Changing a minibinder against a response regulator receiver protein

The target is a response regulator receiver protein from Pirellulales, possibly one domain of a longer chain. The binder is a minibinder of 81 residues.

Target sequence: MRGWFVVTKRVLDIGNCGPDHYAIRQMLLRQFGAEVEQAHELSDALEILGKAKFDLVLINRKLDIDYSDGMDVLAHLKGDARYRDLPMMLITNFAEHEAAAIAAGAVPGFGKRTLYDDLTVTRLSQFLAS

Starting binder sequence: MIEIEELEERIYKFFEEFYEYNGRFYEKLKKKGKKIAEFKKNNLLFAIYEYKGKKFAVIYNIERGYAMVMELEEFERYLKQ

Computed backbone of the complex, before any changes:
């Protein structure tokens, strides 16, 4: 019984559609007891980041609101001294986009197809386990 | 160049392997975009929309109510792999 009552981790989920956000939130709650907040784009993400501390940021490859590139959100946040050291994952099933995100400073992430994979839980535990 | 039956199988396989949902953008495409092609077979609706000077492929699973959206050029590139 470790980590359940020590520190609640917080995750910001940027740009996923409602169903994907819900699935991600439920998985993170079940696996880590983490709290998840939703943003839809850079502007509301920055507002949310300014109000609380987060342990991980998830960024959809193509933002659901307007199909803009999640890589631009990643680049903007990594260029911000306040958030440069905050772990960030690009959410995609495409290996080439994950590789590009890692080259841009993200950590290895996951996609919808791998949401429940042991590897996904292992990758997330580096940041969300207590 | 790709037969219709072969194209359908590859679209189905692509949907199962690589899908990324963009439901809000799909609703925007339906309301404000121009549908320029549509093909329905079984539980899949394939459509092409033009919006703000770009073309988007949509794969919609009618039974499950999910939509994948991708820029047409990127979709064609993955489909040819």
């Amino acid at each position: 019984m470790r980590g359940w009552f020590v520190v609640t981790k917080r995750v910001l989920d940027i740009g996923n559609c409602g169903p994907d956000h819900y699935a991600i939130r439920q998985m993170l709650l079940r696996q880590f007891g983490a709290e998840v907040e939703q943003a839809h784009e850079l502007s509301d993400a920055l507002e949310i980041l300014g109000k609380a501390k987060f342990d991980l940021v998830l960024i959809n490859r193509k933002l659901d609101i307007d199909y803009s590139d999640g890589m631009d959100v990643l680049a903007h946040l990594k260029g911000d001294a306040r958030y440069r050291d905050l772990p960030m994952m690009l959410i995609t099933n495409f290996a080439e986009h994950e590789a590009a995100a890692i080259a841009a400073g993200a950590v290895p992430g996951f996609g919808k197809r791998t949401l429940y994979d042991d590897l996904t839980v292992t990758r997330l535990s580096q940041f969300l386990a207590s | 160049m790709i037969e219709i039956e072969e194209l359908e199988e590859r679209i189905y396989k692509f949907f199962e392997e690589f899908y990324e949902y963009n439901g809000r953008f799909y609703e925007k495409l339906k309301k404000k975009g121009k549908k320029i092609a549509e093909f329905k077979k079984n539980n899949l609706l394939f459509a092409i929309y033009e919006y703000k000077g770009k073309k988007f492929a949509v794969i919609y699973n009618i039974e499950r109510g999910y939509a994948m959206v991708m820029e047409l050029e990127e979709f064609e590139r993955y489909l040819k792999q």

The site consists mostly of target loops, including R61 to Y67, T92 to F94, and K112 and R113, with E96 and H97 on an adjoining helix. All structures and changes in binding described here are computed, not measured in the lab. Each trial alters the parent sequence, meaning the best design so far, and is compared with it.

Trial 1 makes Y19→L/E20→S/F25→Y, and predicted affinity is lower. In the parent sequence, binder loop residue Y19 lies against target K112, E20 forms a salt bridge with target R61, and F25, in the second helix, rests on target D66 and Y67. The variant has no reliable pose, so the loss cannot be traced to one change.

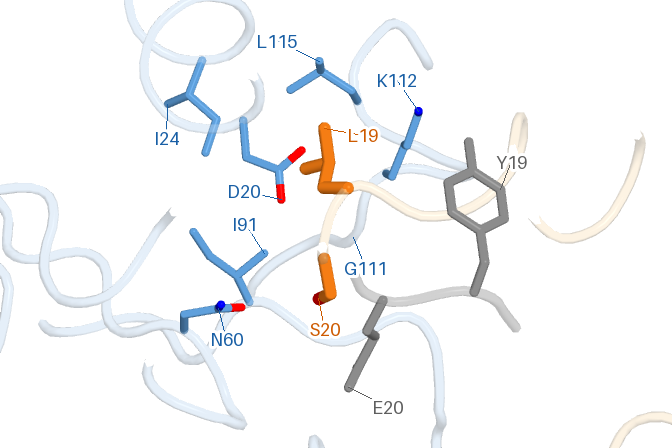
E20→S and Y19→L near target N60, I91 and K112, with old side chains in gray, new ones in orange and target residues in blue. Each close-up shows one of several predicted models, with close polar atoms joined by dashes; some don't hold up in repeat predictions, and the text doesn't count them.

Trial 2 tries E20→Q alone, which scores below the parent sequence. The glutamate pairs with target R61 and hydrogen-bonds to target T92 and the N93 backbone, whereas glutamine only leans on target K62. The two are nearly the same size, which suggests that the negative charge matters.

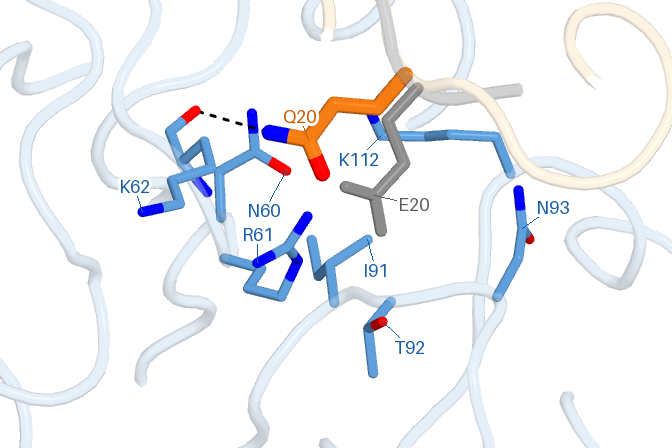
E20→Q with target R61, K62, T92 and N93.

With K28→F/F56→Y/Y78→F in trial 3, computed binding goes down sharply. The changes remove the groups by which binder K28 hydrogen-bonds to the target I65 backbone and Y78 to target E96, and add a hydroxyl to a ring that packs on target Y67. Any of these could contribute, but no dependable pose emerges to tell them apart.

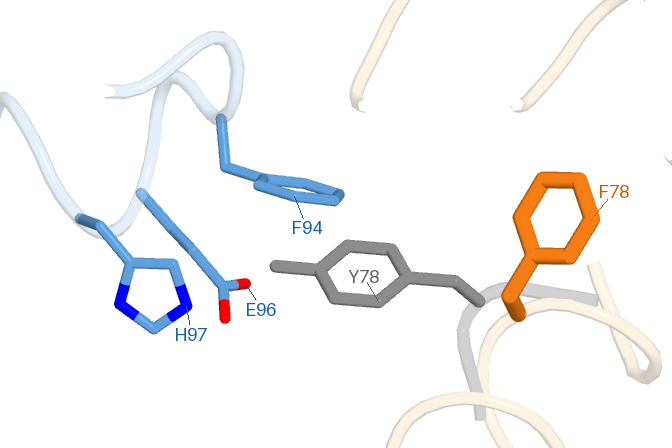
Y78→F, laid onto the earlier design's pose, with target F94, E96 and H97.

Trial 4, E74→W, scores far below the parent sequence. Binder E74, in the third helix, makes a salt bridge with target R61 and a hydrogen bond to target H97. The variant cannot be placed with confidence; a bulky, neutral ring is probably a poor fit for this polar spot.

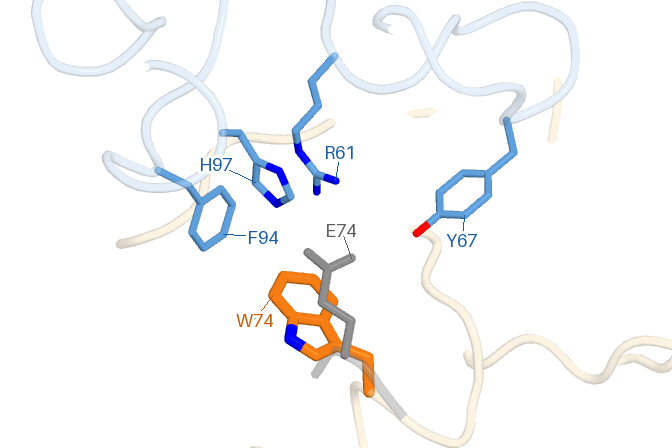
E74→W with target R61, F94 and H97.

Trial 5 puts E74→K at the same position, and predicted affinity is lower. Lysine keeps a hydrogen bond to target H97 and packs on F94, but sets a positive charge beside target R61. Binder E20 also loses its hydrogen bonds to target T92 and N93. Both substitutions suggest that pairing with R61 is worth the glutamate's closeness to the acidic target E96.

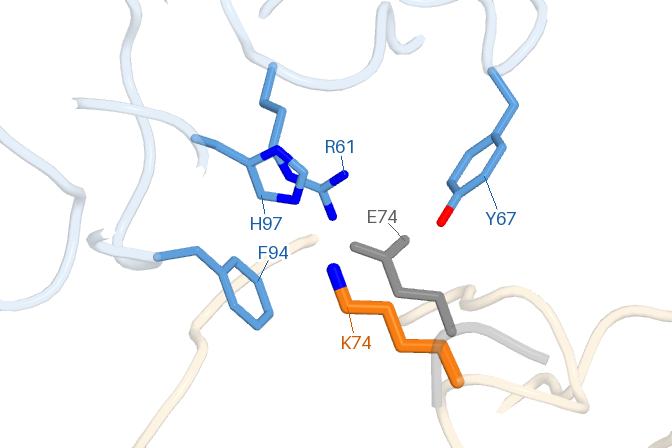
E74→K with target R61, F94 and H97.

Trial 6 combines M70→I/Y78→H/L79→I, and computed binding goes up by a large margin. Binder I70, on the fourth strand, packs on target F94 as methionine did. In the third helix, H78 keeps tyrosine's contacts with target F94 and E96, and position 79 still has no lasting contact. Elsewhere, binder Y19 reaches target R113 and E71 pairs with target K62, while the R77 salt bridge to target E96 and the E20 bond to target N93 disappear. A better fit around F94 is plausible, but no single change can be credited. All three are carried forward.

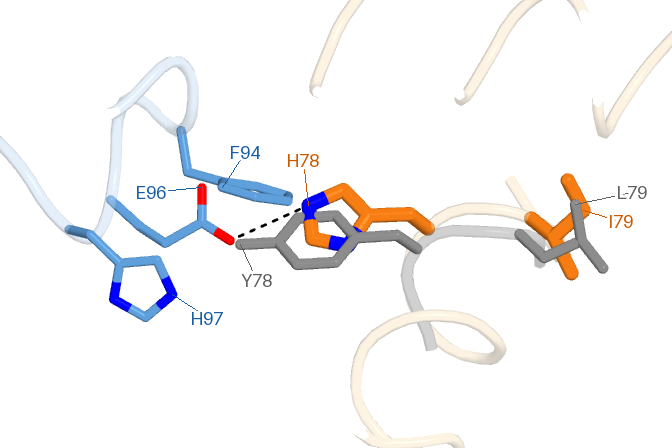
Y78→H and L79→I with target F94, E96 and H97.

Trial 7 repeats E20→Q on this new parent sequence and scores far below it. Glutamine hydrogen-bonds to the target K62 backbone instead of engaging R61, T92 and F94, and binder E17, Y19 and N22 each lose a hydrogen bond. The charge seems to anchor the whole loop.

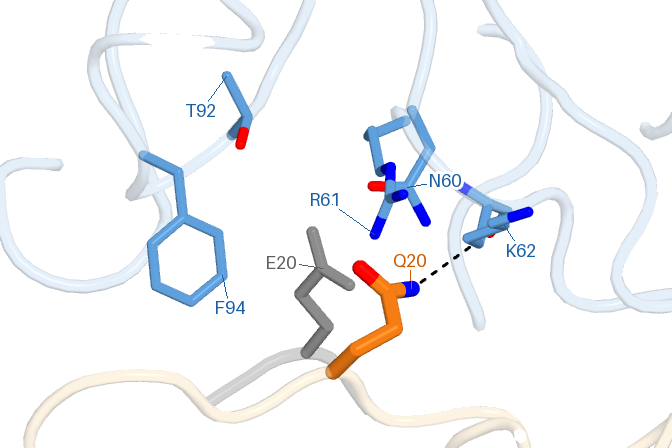
E20→Q with target R61, K62, T92 and F94.

For F14→L in trial 8, predicted affinity is much lower. Binder F14, in the first helix, packs on target F94, but leucine makes no steady contact, and binder Y19 loses its hold on target N93 and R113. Being hydrophobic is apparently not enough; the ring's reach seems to count.

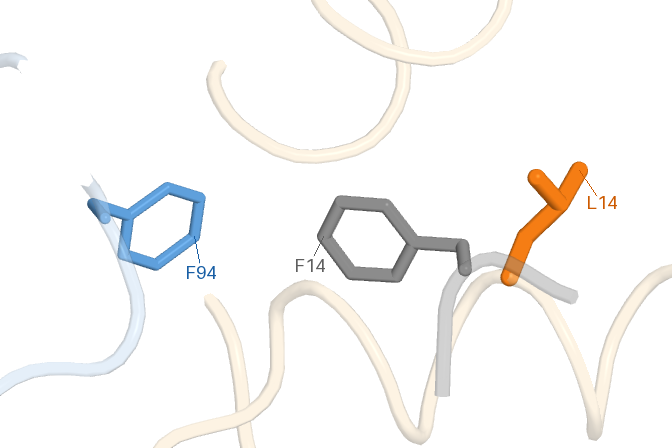
F14→L with target F94.

In trial 9, H78→R, computed binding goes down. Arginine stays on target F94, makes a salt bridge with E96 and adds a hydrogen bond to H97. However, binder I70 comes off F94, and E17 and Y19 lose backbone hydrogen bonds, although F18 gains one. The longer side chain may win its own contacts by displacing others.

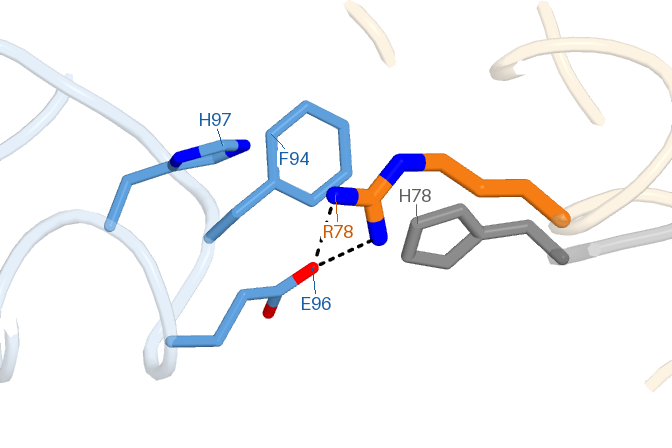
H78→R with target F94, E96 and H97.

Trial 10 makes Y21→H, and predicted affinity is essentially unchanged. In the binder loop, tyrosine only grazes target C17, D20 and D64, while histidine hydrogen-bonds to D20. That gain may be offset as binder E20 and I70 leave target F94. The parent sequence stays as it is.

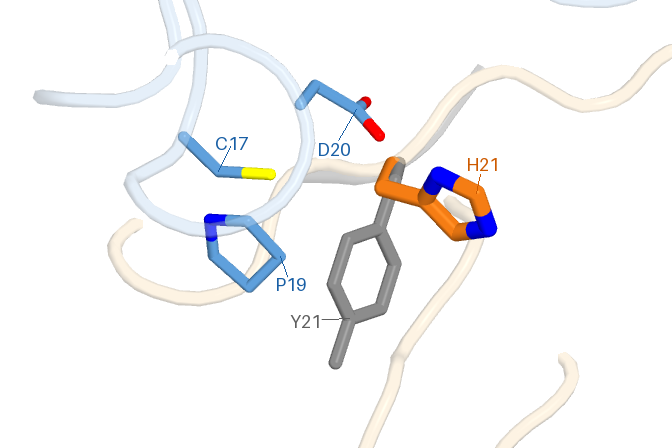
Y21→H with target C17, P19 and D20.

Trial 11, E71→D, scores above the parent sequence and is kept. On the binder's fourth strand, the shorter aspartate retains the backbone hydrogen bond to target Y67 but gives up packing on that ring and the salt bridge to target K62. The contacts do not explain the gain.

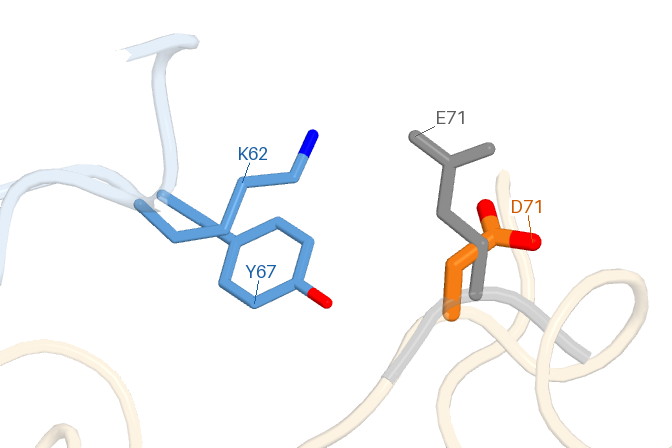
E71→D with target K62 and Y67.

Trial 12 brings E16→K/E20→Q/N22→M, and computed binding goes down steeply. Binder position 16 only brushes target R113 either way. M22 packs on target K62, D64 and Y67 but lacks asparagine's hydrogen bond to the K62 backbone, and Q20 again loses the salt bridge with target R61. Given its earlier results, E20→Q probably accounts for some of the drop.

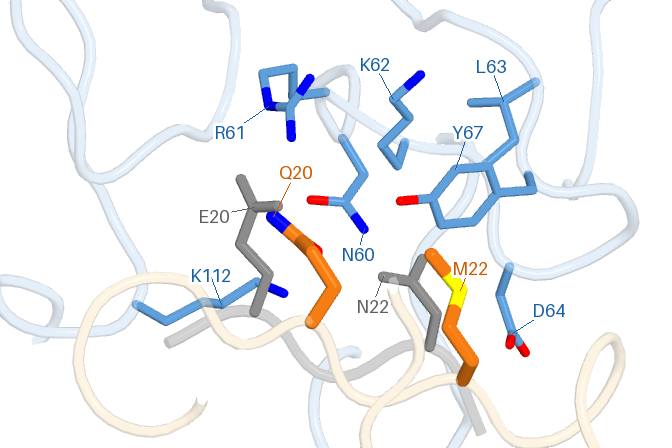
N22→M and E20→Q with target R61, K62, D64 and Y67.

With G23→P in trial 13, predicted affinity is higher. At the start of the binder's second helix, proline trades glycine's backbone hydrogen bond to target D64 for packing on C17 and D64, while binder E20 loses its bond to target T92. Proline often suits the first turn of a helix, and it may stiffen this one while adding contact surface. The change joins the parent sequence.

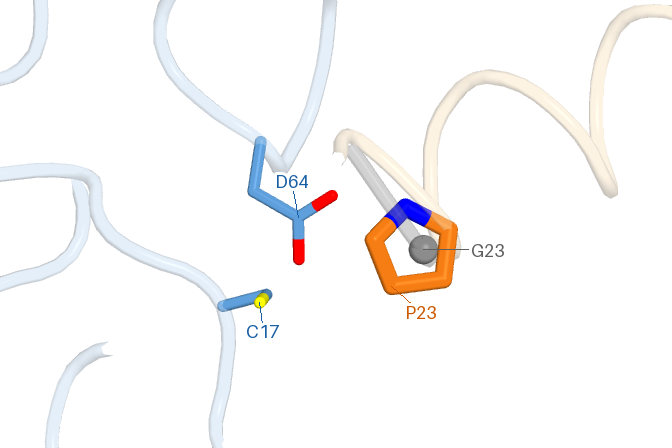
G23→P with target C17 and D64.

Trial 14, F18→N/R24→K/F25→A, scores far below the parent sequence. Binder N18 still touches target F94, but K24 and A25 lose the backbone hydrogen bonds to target D64 and the packing on I65 and D66. Binder N22 and K28 lose hydrogen bonds too. The second helix appears to loosen from the target loop, though the three effects cannot be separated.

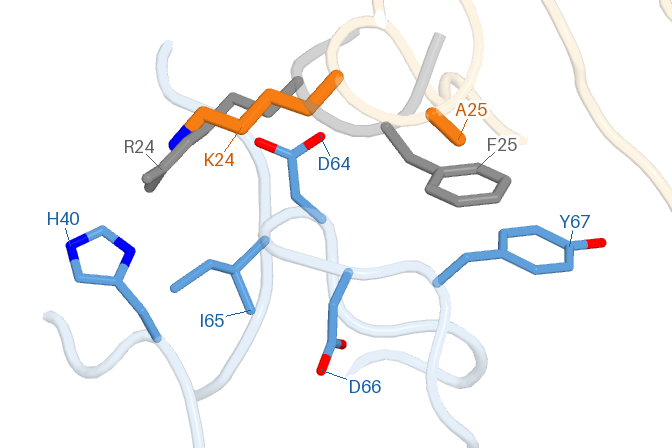
R24→K and F25→A with target D64, I65, D66 and Y67.

Trial 15 makes Y21→R/N22→W/P23→H, and predicted affinity is much lower. Binder R21 gains a salt bridge with target D20, but W22 loses asparagine's contacts with target K62 and Y67, and H23 hardly meets target C17 and D64. Binder E20 also parts from target R61 and F94. Together, the larger side chains probably distort the turn.

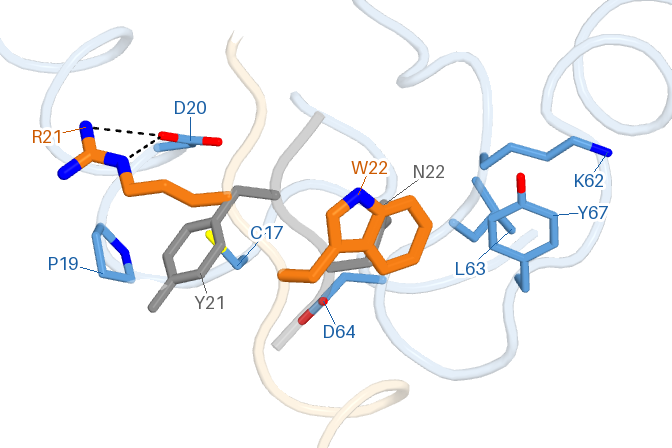
Y21→R and N22→W with target D20, K62 and Y67.

In trial 16, F14→H/F18→Y/E74→V, computed binding goes down heavily. Two binder rings that pack on target F94 become more polar, and an acid paired with target R61 is removed. No trustworthy pose results, but the outcome agrees with the earlier losses at positions 14 and 74.

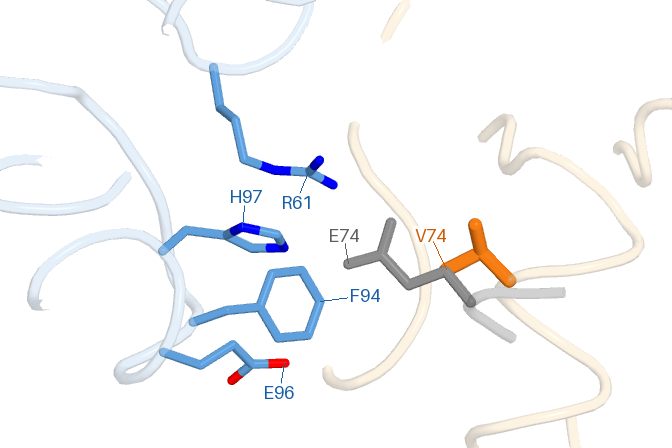
E74→V with target R61, F94, E96 and H97.

Trial 17, F18→V/K28→Q/I70→F, scores below the parent sequence. Binder V18 and F70 both still pack on target F94, and V18 adds a backbone hydrogen bond to target N93. Q28 loses lysine's bond to the target I65 backbone, and binder N22 shifts from target Y67 to D64. These losses may contribute, but none of the changes is tested alone.

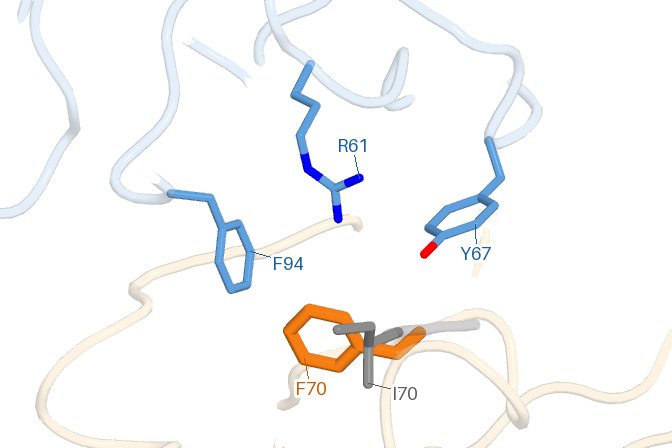
I70→F with target R61, Y67 and F94.

The best design overall comes from trial 13 and carries G23→P/M70→I/E71→D/Y78→H/L79→I. Its predicted affinity is far higher than that of the starting binder, and its interface is modelled with confidence.

Final binder sequence: MIEIEELEERIYKFFEEFYEYNPRFYEKLKKKGKKIAEFKKNNLLFAIYEYKGKKFAVIYNIERGYAMVIDLEEFERHIKQ

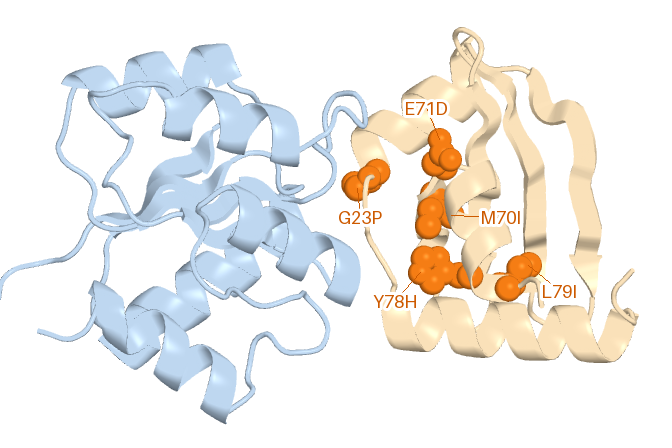
The final complex, with the target in pale blue, the binder in pale orange and side chains that differ from the start as orange spheres.

For this target, the predictions favor acids at binder positions 20 and 74 to pair with target R61, and close packing around target F94 from binder F14, F18, I70 and H78. Single changes support E20, E74, F14 and H78 most directly. Along the target loop from K62 to Y67, the favored design keeps binder N22, R24, F25 and K28, whose hydrogen bonds and packing were altered only in combinations. Proline is preferred to glycine at 23 and aspartate to glutamate at 71, while 21 accepts tyrosine or histidine.

The predictions argue against removing or reversing the charges facing target R61, replacing the ring at binder position 14 with leucine, and crowding the turn at 21 to 23. They also caution against chasing salt bridges: the new ones to target E96 and D20 come in variants that lose neighboring contacts and have lower predicted affinity.